A leucine sits on one of the target's helices, a hydrophobic side chain in a site otherwise rich in glutamate, arginine and lysine. The target is a DUF5071 domain-containing protein from Leotiomycetes, possibly just one domain of it, and the binder is an 87-residue minibinder.

Target sequence: MMSSQDRTLSPSQRTLLPKSKMDTEAVEHITHLDACTLEPLIPDLLGWIQDANWPIARPIVELLRKHTSIVVEPVRKILRDEAGEKDDGEWKHNCLTSLVAEMDREYKMLLRKELVRMAKLPTKEEKEWETADTAKEILEELGPFFANNPGILRSM

Starting binder: SSPLEKLYDFVDKVAEENKDLNEEELADKVIEALENGSSPYIDKEDYPEYQQLVIDRAKSDGYTKELTPEEIIARLKNLIKIIIRSL

A model of the two together, with the target as the first chain:
Amino acid sequence: MMSSQDRTLSPSQRTLLPKSKMDTEAVEHITHLDACTLEPLIPDLLGWIQDANWPIARPIVELLRKHTSIVVEPVRKILRDEAGEKDDGEWKHNCLTSLVAEMDREYKMLLRKELVRMAKLPTKEEKEWETADTAKEILEELGPFFANNPGILRSM
Amino acid sequence: SSPLEKLYDFVDKVAEENKDLNEEELADKVIEALENGSSPYIDKEDYPEYQQLVIDRAKSDGYTKELTPEEIIARLKNLIKIIIRSL
């Protein structure tokens, strides 16, 4: 069973997070953390890519691209509207184009349920940000794998 | 097929045979089957291969410390849960 402790950061962990969209020093320090220390910070770090124009958004994307397997679940929560902000189309778009599209094929497939939903039943915001087309493109890259998983391939 | 694709397929089969189990229970059943070699869908080389898969991914993510056997199994169980959520 999950506990409420899995959802919150300690005060010492919170001191590691950027204090503003301009806090490039915090992101530089975070880049040098070991993966154990970094992993619990990732849900909060993903908040800074809600607007790609924020100065720390790109450095955070570059950092997260080096840790793809531990980024999957936090990204899933965003795509499922479980990360706080409901149906934030820009956030989802940035997650797909900057992170999911750049993941190794093996990690893209771990988000297949969310990709299929966005391709087939996009929300209004997801249509406005063209997430359906992006999700379809990513799903096409997964085609050979889905030959052994009939639930997905039948819907494509 | 890659080790991840093989694991995915096995997890999918266990999930289909156990539709009334929640995520935690399914993941435990998968681990038990791998430890015991008690499924017609696994070879004895599969379990070490899946353990190596999670070791390799931890290294790729920047975990440089050698993982204990307990940490390897915990990471494999977590990967199995991630697969379950993807089904």
């Amino acid at each position: 069973m999950m506990s409420s402790q899995d959802r919150t950061l300690s005060p010492s962990q919170r001191t590691l997070l950027p204090k503003s969209k301009m806090d490039t020093e915090a992101v530089e320090h975070i880049t040098h953390l070991d993966a154990c220390t970094l992993e619990p910070l990732i849900p909060d770090l993903l908040g800074w890519i809600q607007d790609a124009n924020w100065p720390i958004a790109r450095p955070i994307v570059e950092l997260l691209r080096k840790h793809t397997s531990i980024v999957v679940e936090p990204v899933r929560k965003i795509l499922r509207d479980e990360a706080g902000e409901k149906d934030d189309g820009e956030w989802k778009h940035n997650c797909l184009t900057s992170l999911v599209a750049e993941m190794d094929r093996e990690y893209k497939m771990l988000l297949r349920k969310e990709l299929v939903r966005m391709a087939k039943l996009p929300t209004k915001e997801e249509k406005e940000w063209e997430t359906a087309d992006t999700a379809k493109e990513i799903l096409e890259e997964l085609g050979p794998f889905f030959a052994n998983n009939p639930g997905i391939l039948r819907s494509m | 097929s890659s080790p991840l694709e093989k694991l995915y397929d096995f997890v999918d089969k266990v999930a289909e045979e156990n539709k009334d189990l929640n995520e935690e229970e399914l993941a435990d059943k998968v681990i038990e089957a791998l430890e015991n070699g008690s499924s017609p869908y696994i070879d004895k080389e599969d379990y070490p291969e899946y353990q190596q898969l999670v070791i390799d991914r931890a290294k790729s993510d920047g975990y440089t410390k050698e993982l204990t056997p307990e940490e390897i199994i915990a990471r494999l169980k977590n990967l199995i849960k991630i697969i379950i959520r993807s089904l």

All structures and outcomes here are computed, and no experiment supports any statement about binding.

In the starting model, the binder's helix 1 lies against the target's Glu106, Met109 and Phe145. Its helix 3 and the following loop reach the target's Tyr107, Ser69 and Ala35, while helix 4 covers that leucine, Leu110, and the target's Glu73 and Arg76. Each step swaps binder residues in the incumbent, the best design so far, and is judged against it.

Step 1 swaps aspartate 61 to threonine and serine 86 to leucine, and predicted affinity falls sharply. No reliable complex emerges. Asp61, on helix 3, had hydrogen bonded to the target's His67 and Ser69, and Ser86, on helix 4, to the target's Arg76 and Leu110 backbone. Both swaps alter polar anchors, so either could be responsible.

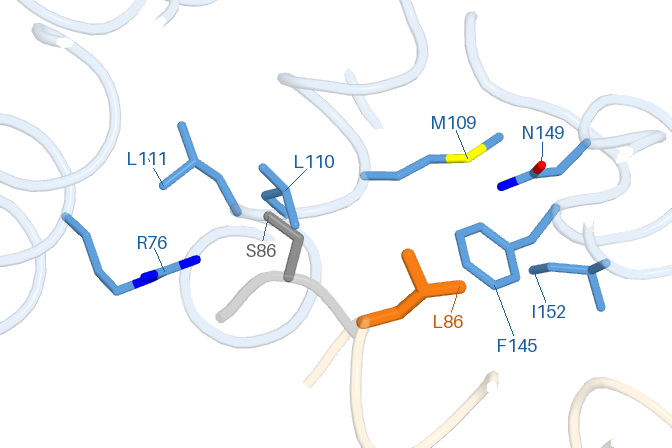
Serine 86 to leucine near the target's Arg76, Met109 and Leu110, with the old side chain gray, the new one orange and target residues blue. Only one of the repeated predictions is pictured each time, with dashes for its possible hydrogen bonds; the text goes by what most predictions agree on, which may be fewer bonds.

Step 2 changes leucine 4 to tyrosine, glycine 62 to tyrosine and tyrosine 63 to leucine. The design badly underperforms in silico, with no dependable binding geometry. Leu4 had rested on the target's Glu106 and Met109. In the loop, Gly62 grazed the target's Ala35, and Tyr63 covered Ala35 and Cys36. A ring may not fit where glycine was, but the three effects cannot be separated.

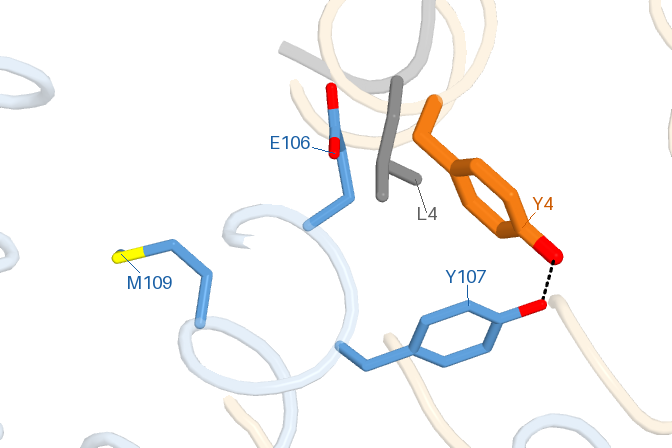
Leucine 4 to tyrosine beside the target's Glu106, Tyr107 and Met109.

In step 3, serine 60 to asparagine and tyrosine 63 to histidine are predicted to impair binding severely. The model cannot place the binder with confidence. Ser60, on helix 3, only brushed the target's Lys66, whereas Tyr63 had both packing and a hydrogen bond to the target's Glu39. The smaller, more polar histidine is therefore the likelier cause, though it is not tested alone.

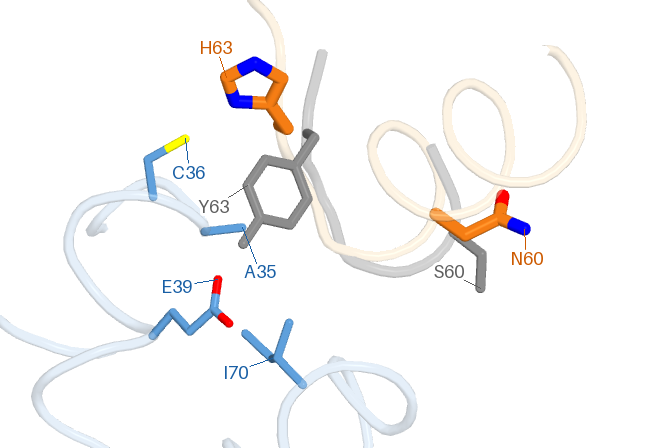
Tyrosine 63 to histidine, made with serine 60 to asparagine, near the target's Ala35, Cys36, Glu39 and Ile70.

Step 4 swaps isoleucine 82 to serine, and the modelled interaction gets much stronger. On helix 4, the isoleucine lay against the target's Glu73 and Leu110. Serine keeps the backbone hydrogen bond to the target's Arg76 and adds side-chain bonds to both Glu73 and Arg76. The binder's Leu79 now meets Leu110, although its Ser86 loses two hydrogen bonds. A small hydroxyl seems to suit this charged pair better than a branched hydrocarbon does. This design becomes the incumbent.

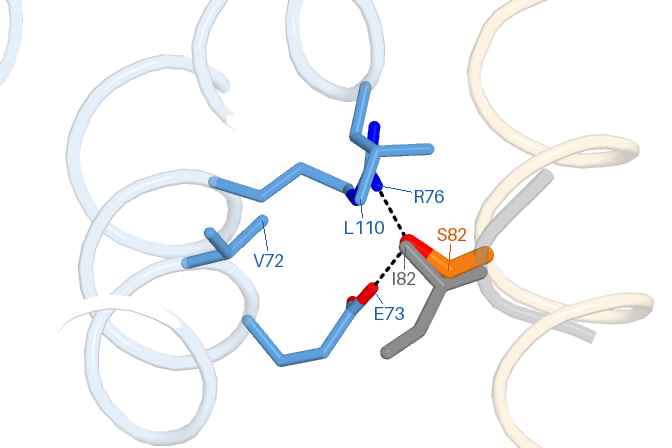
Isoleucine 82 to serine among the target's Val72, Glu73, Arg76 and Leu110.

With serine 82 to threonine in step 5, predicted affinity falls. Threonine still bonds to the target's Glu73, but it loses the side-chain bond to Arg76 and presses on Glu73 and Leu110 as isoleucine did. The binder's Asp61 also gives up some contact with the target's His67 and Ser69. Threonine and isoleucine both branch close to the backbone, which may be too much bulk here. Ser82 stays.

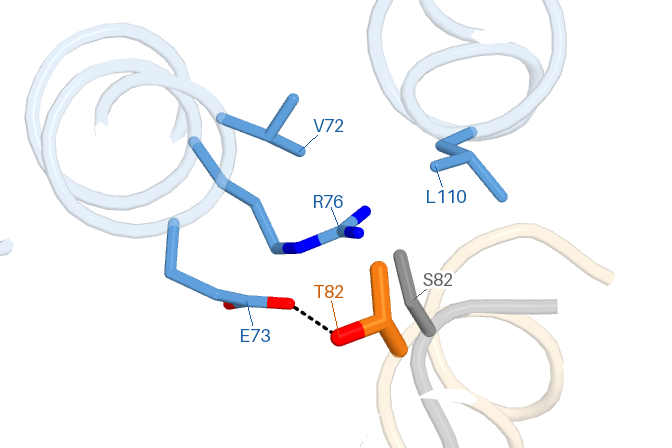
Serine 82 to threonine beside the target's Glu73, Arg76 and Leu110.

Step 6, leucine 87 to valine, leaves the modelled interaction far weaker. This last residue of the binder skims the target's Arg112, Lys113 and Ser155 as leucine, and only Arg112 as valine. Elsewhere the binder's Glu5 leaves the target's Phe145, while its Ser2 and Tyr8 gain hydrogen bonds. These modest changes do not explain so large a loss.

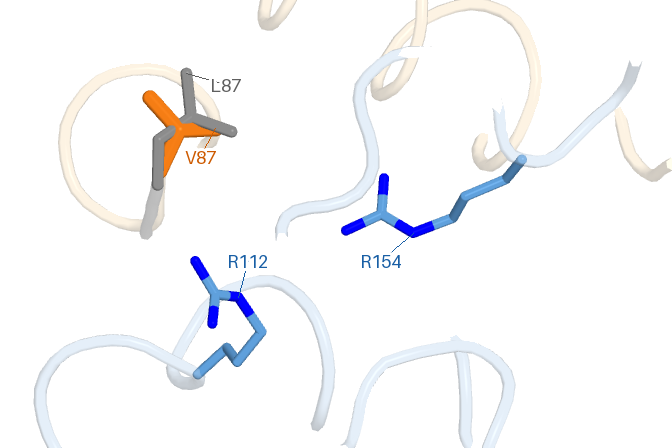
Leucine 87 to valine near the target's Arg112 and Arg154.

Step 7 combines tyrosine 8 to phenylalanine with leucine 87 to valine and underperforms the incumbent in silico. On helix 1, Tyr8 rested on the target's Met109, and phenylalanine extends that packing to Arg112 and Phe145. Val87 again makes only glancing contact. The loss is smaller than with valine alone, so Phe8 may compensate in part, but neither swap is kept.

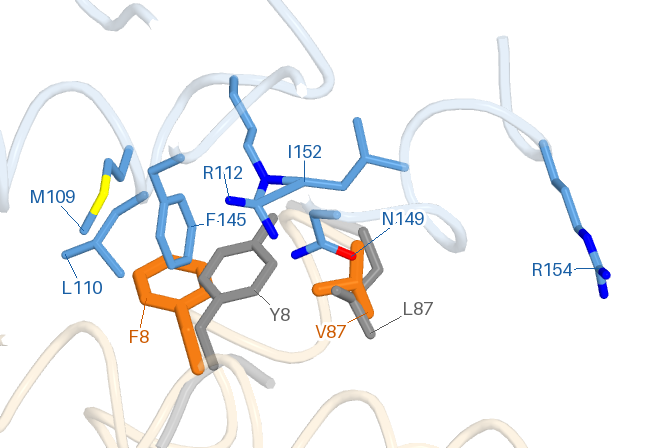
Tyrosine 8 to phenylalanine and leucine 87 to valine, with the target's Met109, Arg112 and Phe145.

In step 8, serine 2 to threonine and tyrosine 63 to phenylalanine are predicted to improve binding. Position 2 has no lasting target contact before or after. Phe63 gives up the hydrogen bonds to the target's Glu39 and Ala35 backbone, stays on Ala35 and Cys36, and reaches Ile70. This largely nonpolar patch plausibly values the ring more than the hydroxyl, although Thr2 may contribute too. Both swaps carry forward.

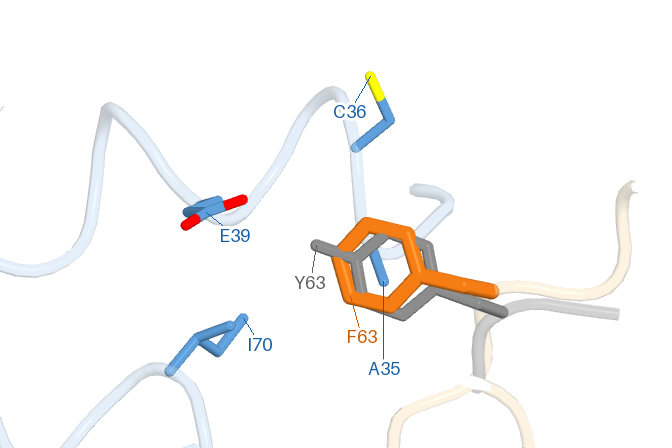
Tyrosine 63 to phenylalanine against the target's Ala35, Cys36, Glu39 and Ile70.

Step 9 brings aspartate 9 to asparagine, glutamate 17 to aspartate and isoleucine 72 to threonine, and predicted affinity rises. Only Asn9, on helix 1, gains a target contact, settling against Asn149. Farther away, the binder's Arg57, Gly62 and Thr64 form hydrogen bonds to the target's Tyr107, Ala35 and Asp34, respectively. The binder's Leu4 leaves the target's Met109, and its Glu5 loses a salt bridge to the target's Arg105. The gain may reflect a small shift of the whole binder and cannot be assigned to one swap. All three join the incumbent.

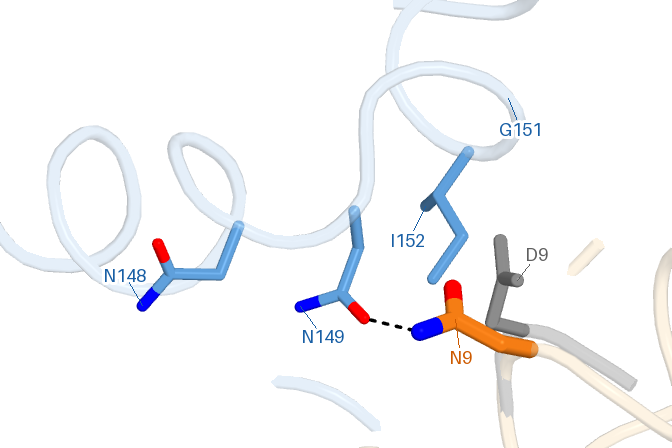
Aspartate 9 to asparagine near the target's Asn148, Asn149 and Ile152.

Step 10 swaps aspartate 61 to leucine, isoleucine 83 to tryptophan and serine 86 to tyrosine. The modelled interaction gets far weaker, and no trustworthy arrangement remains. Leucine cannot reproduce the side-chain hydrogen bonds that Asp61 made around the target's Thr68 and Ser69. On helix 4, two large rings replace residues next to the target's Leu110, where Ile83 made only light contact. Lost bonds and crowding are both plausible causes.

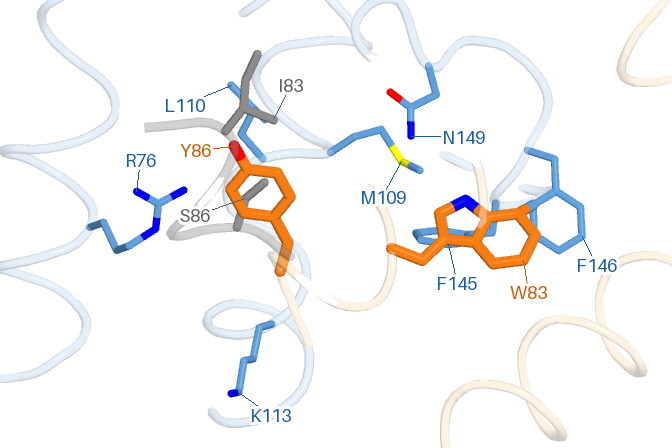
Serine 86 to tyrosine and isoleucine 83 to tryptophan near the target's Met109, Leu110 and Phe145.

Step 11 tries serine 86 to histidine alone, which is predicted to impair binding greatly. Serine sat against the target's Leu110, with its backbone bonded to Arg112, and with histidine the complex no longer forms convincingly. This swap isolates the position and suggests that there is little room at the end of helix 4. That reading also fits the designs carrying leucine or tyrosine here.

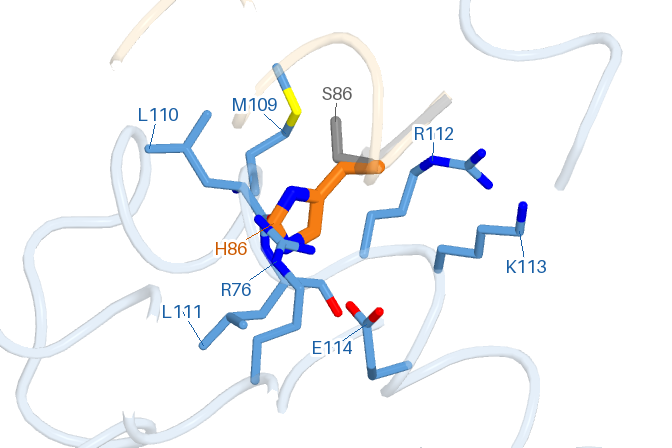
Serine 86 to histidine, laid onto the earlier design's pose, beside the target's Arg76, Leu110 and Arg112.

With glutamate 5 to phenylalanine and arginine 85 to tryptophan, step 12 underperforms in silico by a wide margin. Phe5 keeps the contact with the target's Phe145 and adds Ile152. Trp85, on helix 4, lies against the target's Arg76 and Arg80, but arginine's salt bridge to Glu73 and its backbone bond to Arg80 are gone. The new packing may be a poor trade for that charge pair, though Phe5 could share the blame.

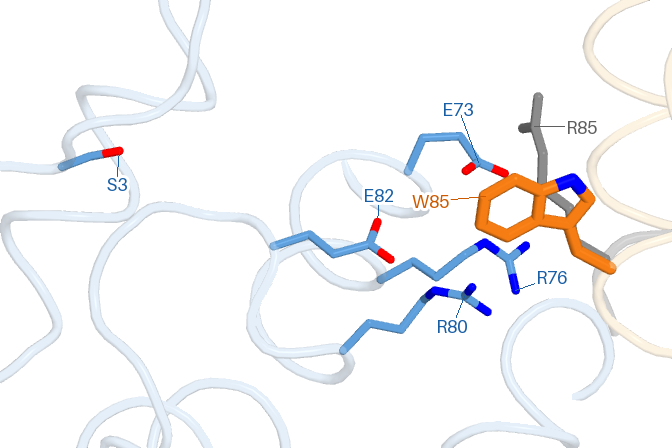
Arginine 85 to tryptophan near the target's Glu73, Arg76 and Arg80.

Step 13 changes glutamate 5 to tyrosine, aspartate 12 to lysine and lysine 65 to glutamate, and the modelled interaction weakens. Tyr5 spreads from the target's Phe145 onto Met109 and Asn149. Along helix 1, Lys12 trades aspartate's salt bridge with the target's Arg154 for contact with Leu153, while loop position 65 stays clear of the target. Reversing a charge near an arginine is a plausible cost, and neither design with a ring at position 5 comes out ahead.

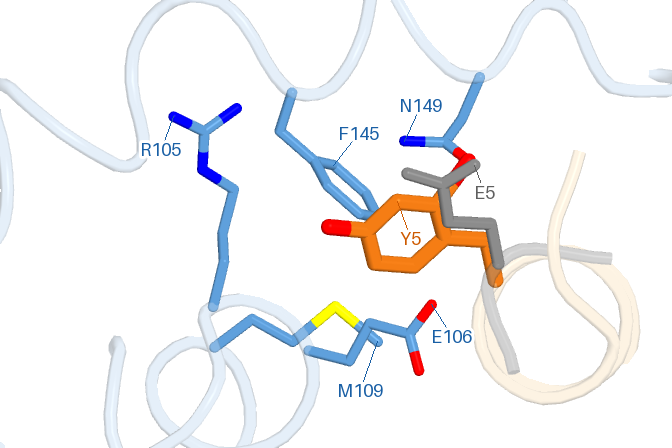
Glutamate 5 to tyrosine among the target's Met109, Phe145 and Asn149.

Step 14, serine 60 to lysine, outperforms the incumbent in silico and replaces it. Both side chains merely brush the target's Lys66. The binder's Arg57 even loses its hydrogen bond to the target's Tyr107, and its Asp61 loses packing against the target's Ser69. The contacts do not account for this gain.

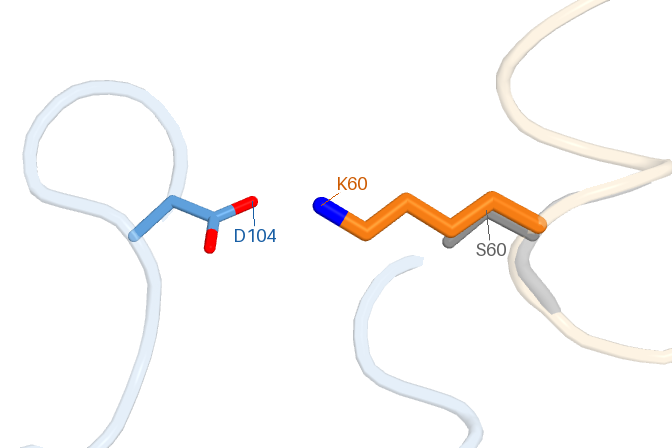
Serine 60 to lysine, shown with the target's Asp104.

In step 15, aspartate 12 to asparagine, glutamate 16 to phenylalanine and lysine 60 to alanine make predicted affinity fall steeply. Asp12, which in this incumbent only grazes the target's Gly151 to Leu153, becomes an asparagine bonded to Asn149, and the binder's Asn9 bonds there too. Phe16 just reaches the target's Arg154, and Ala60 still skims Lys66. The added contacts leave the loss unexplained, though the swaps remove two acids from helix 1 and the lysine favored in step 14.

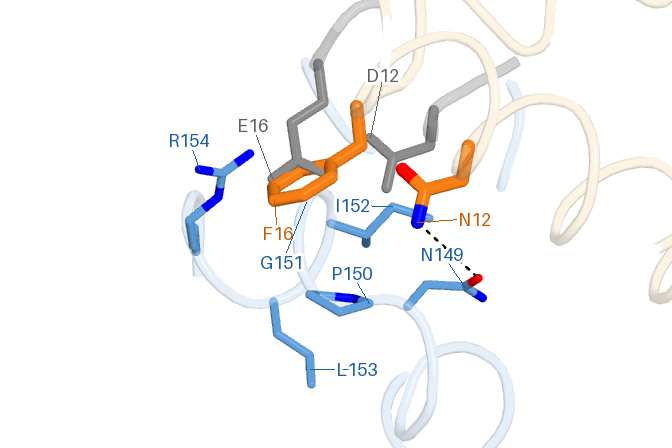
Aspartate 12 to asparagine and glutamate 16 to phenylalanine along the target's loop from Asn149 to Arg154.

Step 16 swaps arginine 75 to histidine and is predicted to impair binding. From helix 4, arginine formed a salt bridge with the target's Glu39, which the shorter, mostly neutral histidine does not replace. The binder's Thr2 and Leu4 also lose contact with the target's Glu106 and Tyr107, despite gains at its Arg57 and Asp61. Length and positive charge both appear useful here, so Arg75 stays.

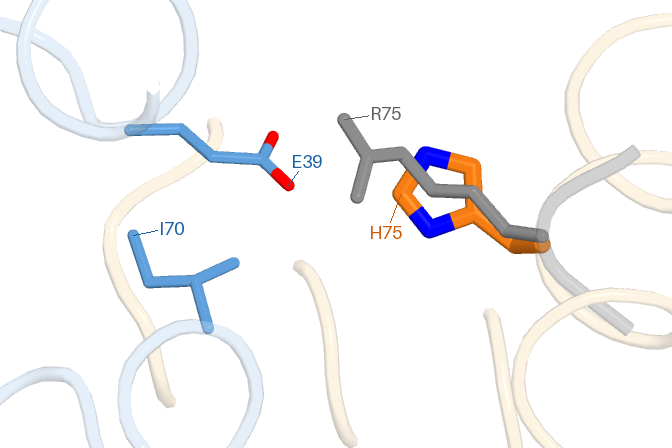
Arginine 75 to histidine near the target's Glu39 and Ile70.

The best design overall comes from step 14. It carries Thr2, Asn9, Asp17, Lys60, Phe63, Thr72 and Ser82, has a confidently modelled interface and far outperforms the starting binder in silico.

Final binder: STPLEKLYNFVDKVAEDNKDLNEEELADKVIEALENGSSPYIDKEDYPEYQQLVIDRAKKDGFTKELTPEETIARLKNLIKSIIRSL

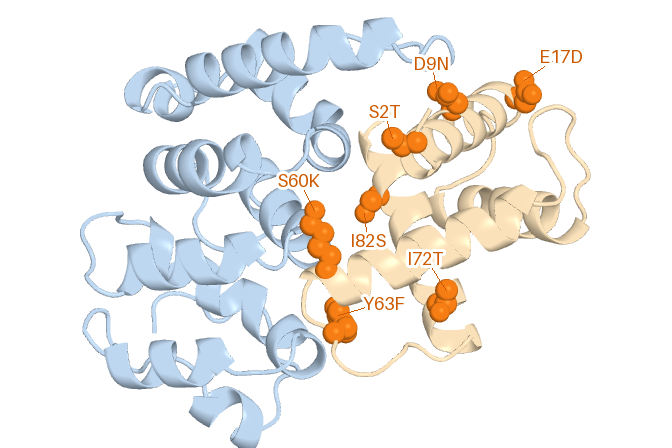
The whole final complex, with the target pale blue, the binder pale orange and the side chains that differ from the start as orange spheres.

The predictions favor small side chains where helix 4 crosses the target's Leu110: serine at binder position 82, bonding to the target's Glu73, and serine at 86, with the binder's Leu79 supplying hydrophobic contact. They favor arginines at 75 and 85, paired with the target's Glu39 and Glu73. With less direct evidence, they support aspartate at 61 against the target's His67 and Ser69, and phenylalanine at 63 over its Ala35, Cys36 and Ile70. The binder's Leu4, Tyr8 and Arg57 complete the interface around the target's Asp104 to Met109, and its Leu87 and Lys60 are worth keeping for reasons the contacts do not reveal. The models argue against branching at 82, bulk at 86, shortening residue 87, and giving up charge pairs for extra aromatic packing.